# Side-chain changes in a minibinder for a DUF2513 protein

The target was a DUF2513 domain-containing protein from the Terrabacteria group. All structures and binding outcomes here were computed, and none was measured.

Target sequence: MELKHECVREVLLVIEKEHTLHGTLENAVFENNISEFSNEDIEYCLRLLNNAKYLTAEFTMDGYIVYGMTFEGHSLLDSIRNNTVWEETQDRVKRFGSISIPVLQQLASSISKKLLGLE

Starting 85-residue minibinder: GELERAEDELDANMLAHRANAARAKLRRKRRAKLQRELAADPGDKGVQQELRETIAQVGQFEAAVVALKPIVDALKRRVAILRGN

The binder laid its first helix across the target's strands and loops. At one end, binder D11, M14 and R18 gathered around target H22. In the middle, binder A19, A22 and L26 rested on target Y67, I65 and G63. Binder R23, K25 and R30 formed salt bridges with target E58, E26 and D62, respectively. This design served as the first lead.

Round 1. L15→V + R30→H changed a leucine that grazed target Y67 and the arginine paired with target D62. Afterward, the binder was predicted to hold on more loosely than the current lead. It had no reliable placement, so a lost salt bridge was only a possible cause.

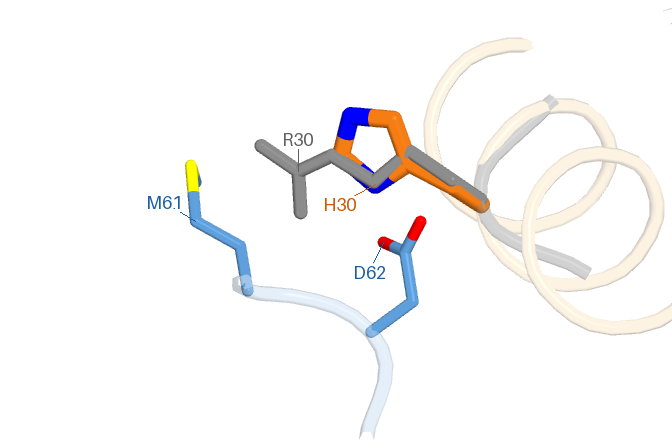
R30→H beside target M61 and D62, with the old side chain gray, the new one orange and target residues blue. Here and below, any dashes link polar atoms that lie close in one sampled model; the text follows the consensus of the predictions, so the two can differ.

Round 2. L15→P + R23→N replaced the same leucine and the arginine that bonded to target E58 and Y67. In the model, this variant seemed to bind less strongly than the current lead. Its position was uncertain. Proline may have disturbed the helix, and asparagine cannot form a salt bridge.

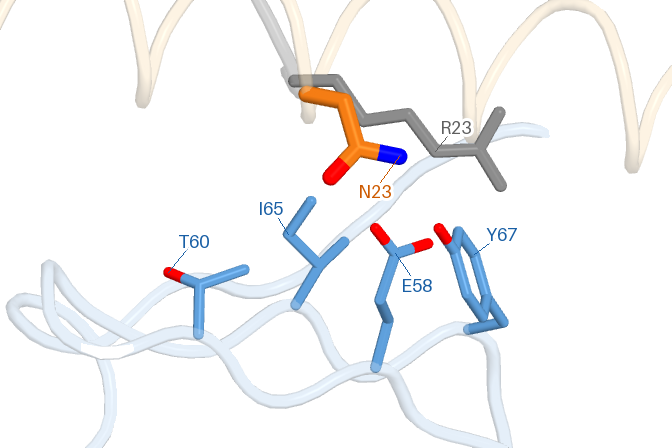
R23→N laid onto the earlier design's pose, with target E58, T60, I65 and Y67.

Round 3. D11→R + R30→Q altered the aspartate hydrogen-bonded to target H22 and the partner of target D62. Scoring suggested poorer binding. No dependable complex emerged, and neither change could be blamed separately.

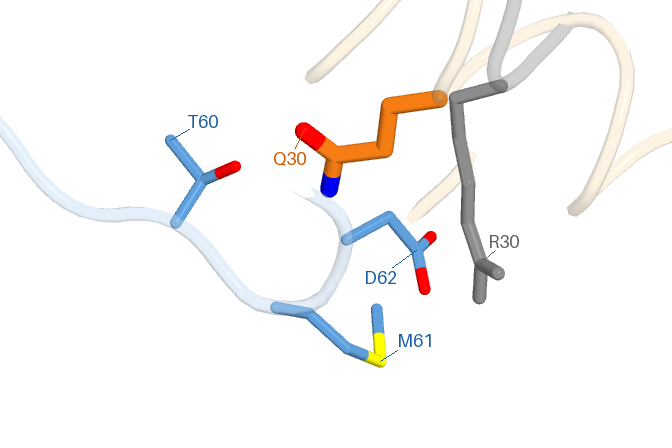
R30→Q with target T60, M61 and D62.

Round 4. R30→S + K33→R again replaced the partner of target D62, along with a lysine that had no lasting contact. Scored against the target, the variant showed a large predicted gain in affinity and became the current lead. Binder S30 hydrogen-bonded to D62, while R33 took over the salt bridge and lay against target M61. Binder L26 and K29 also gained contacts around this loop, though R18 lost its bond to the target H22 backbone. Together, the changes probably fitted the loop better.

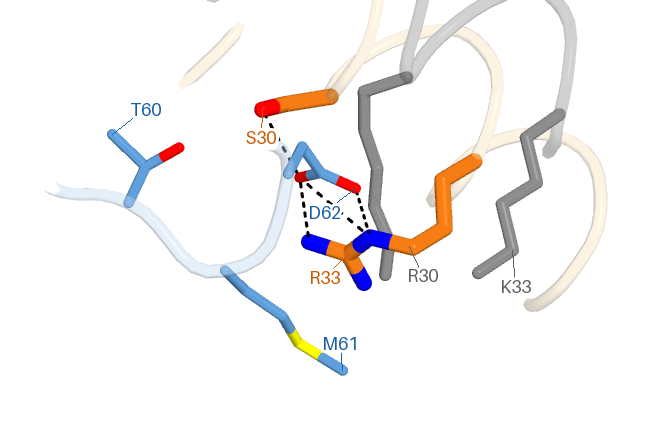
R30→S + K33→R with target T60, M61 and D62.

Round 5. M14→K + S30→G changed a methionine resting on target H22 and the serine bonded to target D62. The binder was then expected to hold on about as tightly as the current lead, which was kept. Binder K14 still lay against H22, G30 only brushed D62, and binder R27 lost a salt bridge to target E58. The serine's hydrogen bond appeared dispensable in this pairing.

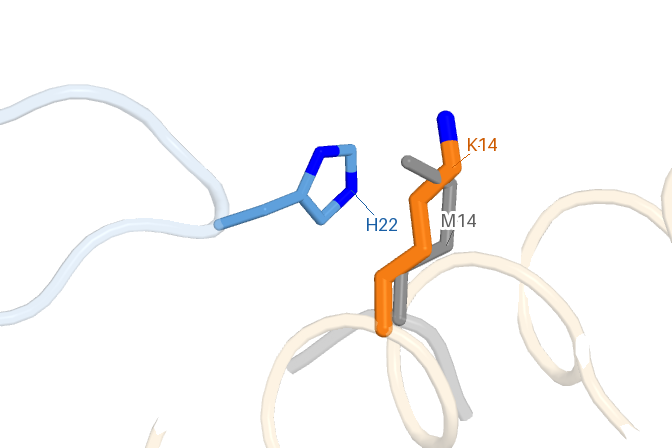
M14→K with target H22.

Round 6. L26→R + R27→Y replaced the leucine nestled among target T60, D62, G63 and I65, and an arginine paired with target E58. The modelled variant seemed to bind far less strongly than the current lead. It found no clear seat, perhaps because a long, charged side chain suited the leucine's site poorly, or because tyrosine could not keep the salt bridge.

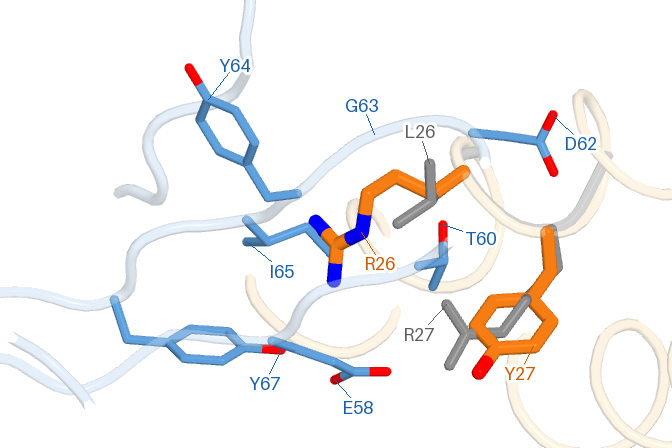
L26→R + R27→Y laid onto the earlier design's pose, with target E58, T60, D62, G63, Y64, I65 and Y67.

Round 7. R23→G + R33→N removed the arginines that engaged target E58 and Y67, and M61 and D62, respectively. Scoring suggested much poorer binding. New contacts could not be trusted, but giving up two positive charges facing acidic residues was a plausible cause.

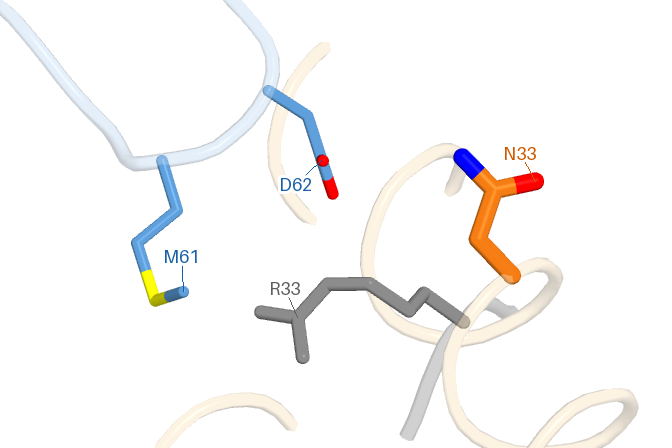
R33→N with target M61 and D62.

Round 8. R23→P + R33→S exchanged the same partners of target E58 and D62. The computed result was a large loss in affinity. The binder's placement was unresolved, and proline may have added helix strain to the loss of charge.

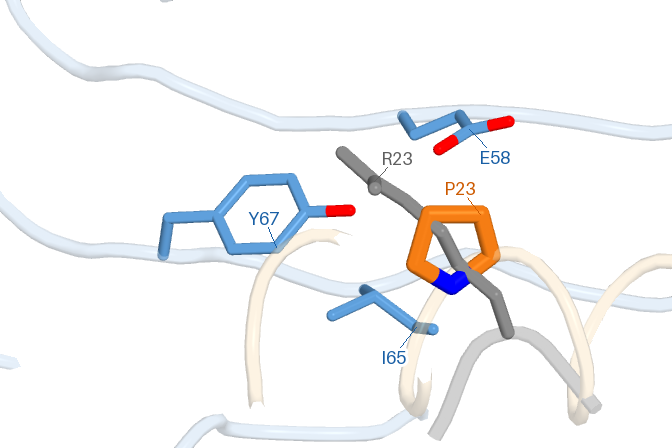
R23→P with target E58, I65 and Y67.

Round 9. A22→D + R23→V changed the alanine on target I65 and the arginine reaching target E58 and Y67. After this, the predicted hold was far looser than the current lead's. No convincing arrangement appeared. Both changes made the helix more negative, which probably suited the acidic surface badly.

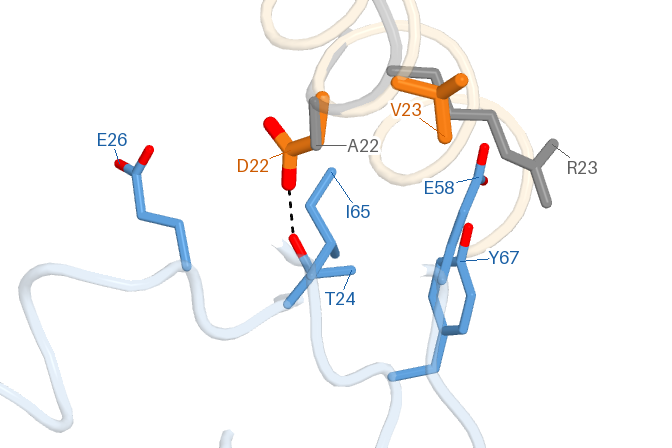
A22→D + R23→V with target T24, E26, E58, I65 and Y67.

Round 10. K29→Y replaced a lysine that lay against target D62 and hydrogen-bonded to its backbone. By prediction, the variant bound far less strongly than the current lead. Tyrosine scarcely reached D62, binder L26 lost touch with that residue, and binder R27 lost its bridge to target E58. The ring may have unsettled the neighboring contacts.

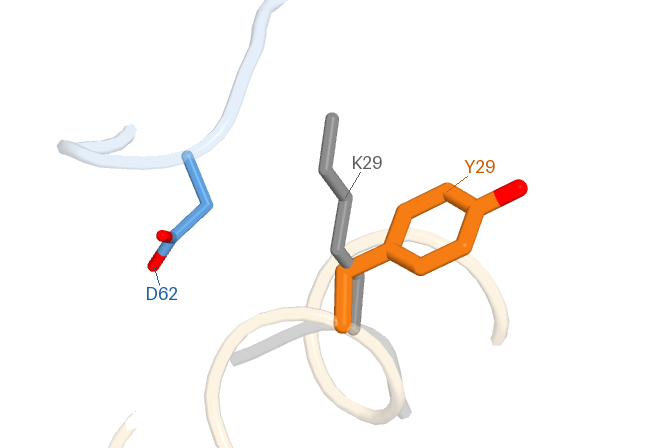
K29→Y with target D62.

Round 11. D11→Q + R33→K altered the contacts with target H22 at one end and M61 and D62 at the other. Scoring pointed to much poorer binding. Lysine preserved the charge, but without a trustworthy complex, the contacts could not explain the result.

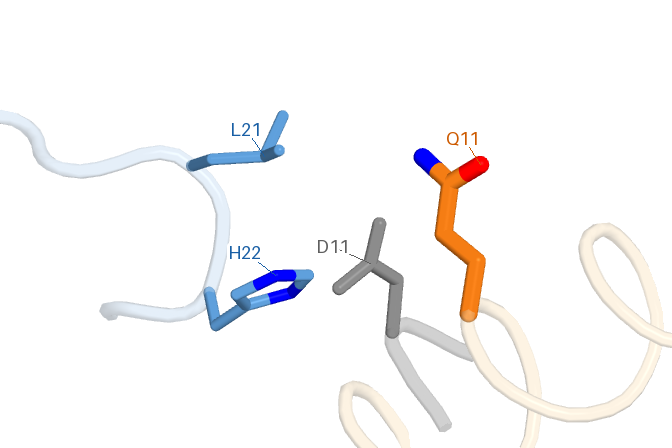
D11→Q with target L21 and H22.

Round 12. R33→Y changed only the arginine lying on target M61 and paired with D62. Against the target, it gave a large computed loss in affinity. Tyrosine made no lasting contact. Binder R27 picked up D62, but hydrogen bonds to target H22 and Y67 disappeared, suggesting that R33 had helped align the whole helix.

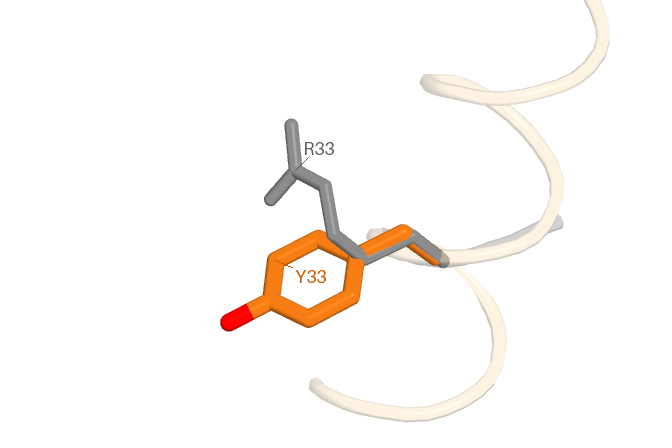
R33→Y with the old binder laid onto the new pose and no target residue close enough to draw.

Round 13. D11→H + R33→I again replaced partners of target H22 and D62. The binder was then predicted to hold on far more loosely than the current lead. It could not be placed reliably, and isoleucine's inability to form a salt bridge may have contributed.

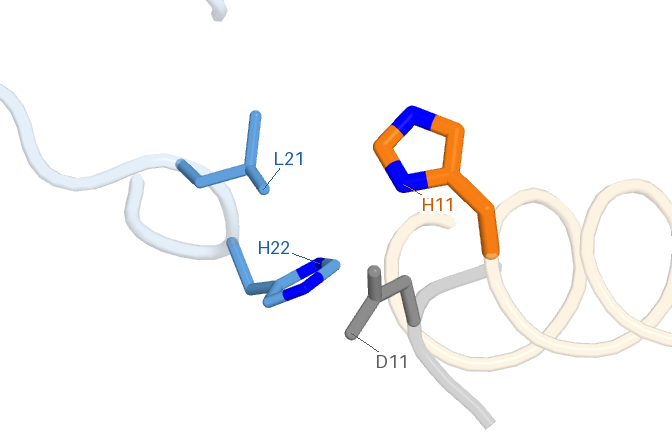
D11→H with target L21 and H22.

Round 14. A22→H + R33→K changed the alanine on target I65 and the arginine at target M61 and D62. The variant seemed, in the model, to bind much less strongly than the current lead. Its position remained unclear. Histidine may have crowded the alanine's site, or lysine may have stood in poorly for arginine's broad, flat tip.

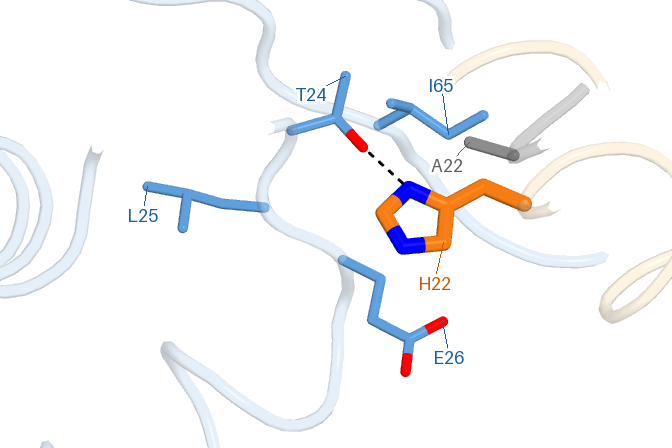
A22→H with target T24, L25, E26 and I65.

Round 15. A19→V + A22→E enlarged two alanines, the first grazing target T24 and Y67, the second resting on I65. Scoring suggested poorer binding. Binder V19 settled against Y67, but E22 sat near target E26, and binder R18 lost contact with target H22. Repulsion between the glutamates was a likely cost.

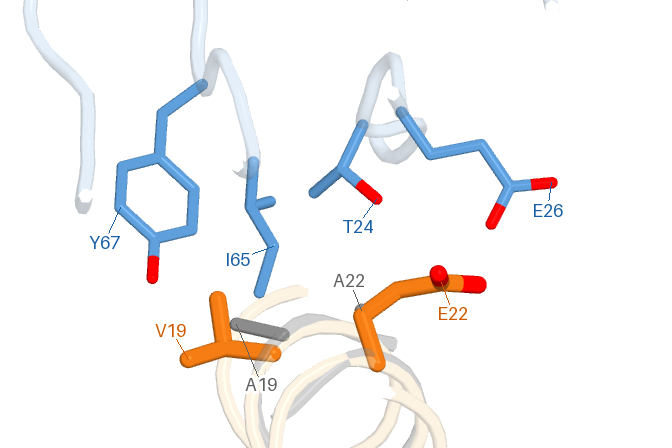
A19→V + A22→E with target T24, E26, I65 and Y67.

Round 16. S30→Y replaced the serine hydrogen-bonded to target D62. The variant registered a large predicted loss in affinity. No credible placement emerged. Since glycine had been tolerated here, the ring was probably too bulky for this fit against the loop.

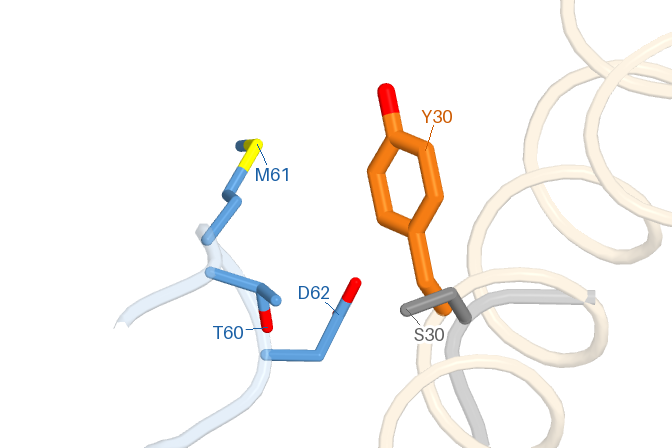
S30→Y laid onto the earlier design's pose, with target T60, M61 and D62.

Round 17. R18→N shortened a side chain that leaned on target H22. After the change, the binder was predicted to hold on more tightly than the current lead, and took its place. Binder N18 hydrogen-bonded to the H22 backbone. Its compact amide apparently suited the spacing, restoring a bond lost in round 4.

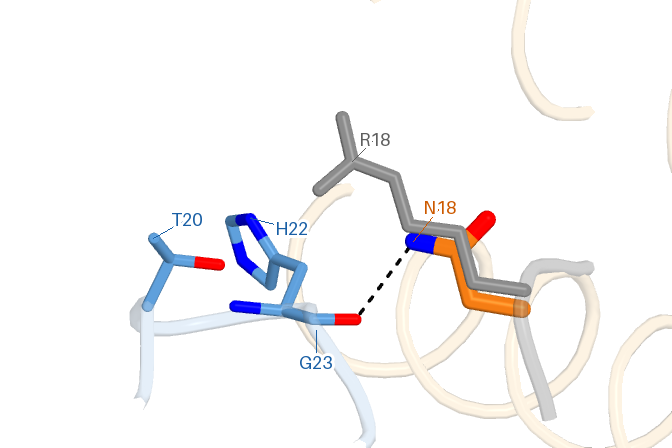
R18→N with target T20, H22 and G23.

Round 18. D11→S + A19→H changed the aspartate bonded to target H22 and the alanine against target Y67. The modelled variant seemed to bind more strongly than the current lead, and both changes were kept. Binder S11 maintained the hydrogen bond and H19 lay on Y67, while K29 lost its bond to the target D62 backbone. Histidine may have offered the tyrosine more surface, but the contacts did not clearly explain the gain, and neither change was tested alone.

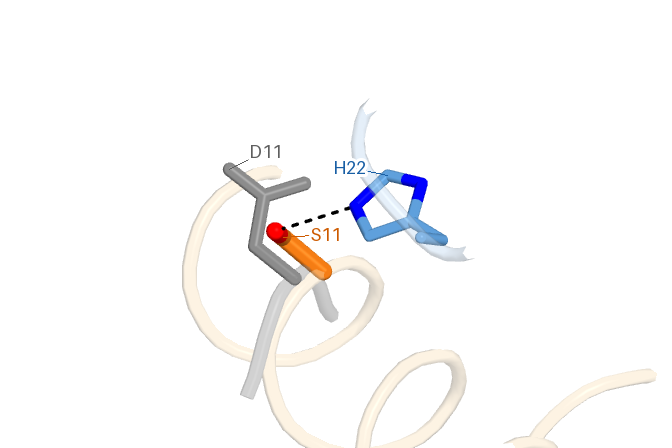
D11→S with target H22.

The best design carried D11→S + R18→N + A19→H + R30→S + K33→R. It had a confidently modelled interface and was predicted to bind far better than the start.

Final sequence: GELERAEDELSANMLAHNHNAARAKLRRKSRARLQRELAADPGDKGVQQELRETIAQVGQFEAAVVALKPIVDALKRRVAILRGN

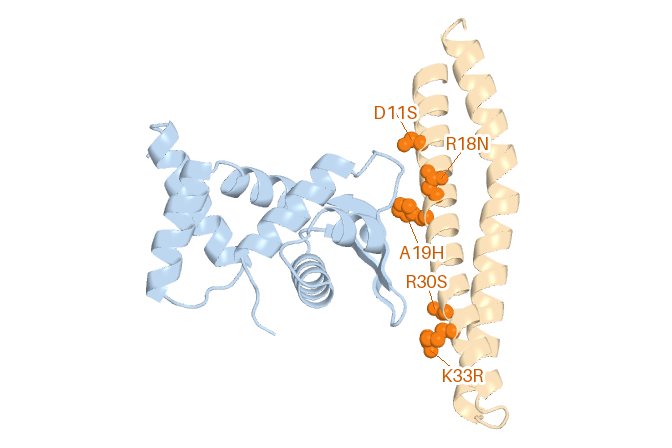
The whole final complex, with the target pale blue, the binder pale orange and side chains that differ from the start as orange spheres.

The predictions favored a helix with positive charges facing the target's acidic residues: binder R23 and R27 at target E58, K25 at E26 and, with the clearest evidence, R33 at D62. Beside the D62 loop, they favored a small residue at binder position 30 and lysine over tyrosine at 29. In the center, binder A22 and L26 supplied nonpolar contact with target I65, while position 19 had room for histidine against target Y67. Around target H22, the preferred design used short hydrogen-bonding side chains at binder positions 11 and 18, with M14 and L15 adding contact.

The predictions disfavored tyrosine at binder positions 29, 30 and 33. On the weaker evidence of paired changes, they also argued against proline in the helix, acidic or bulky residues at 22, and replacing R23 or L26.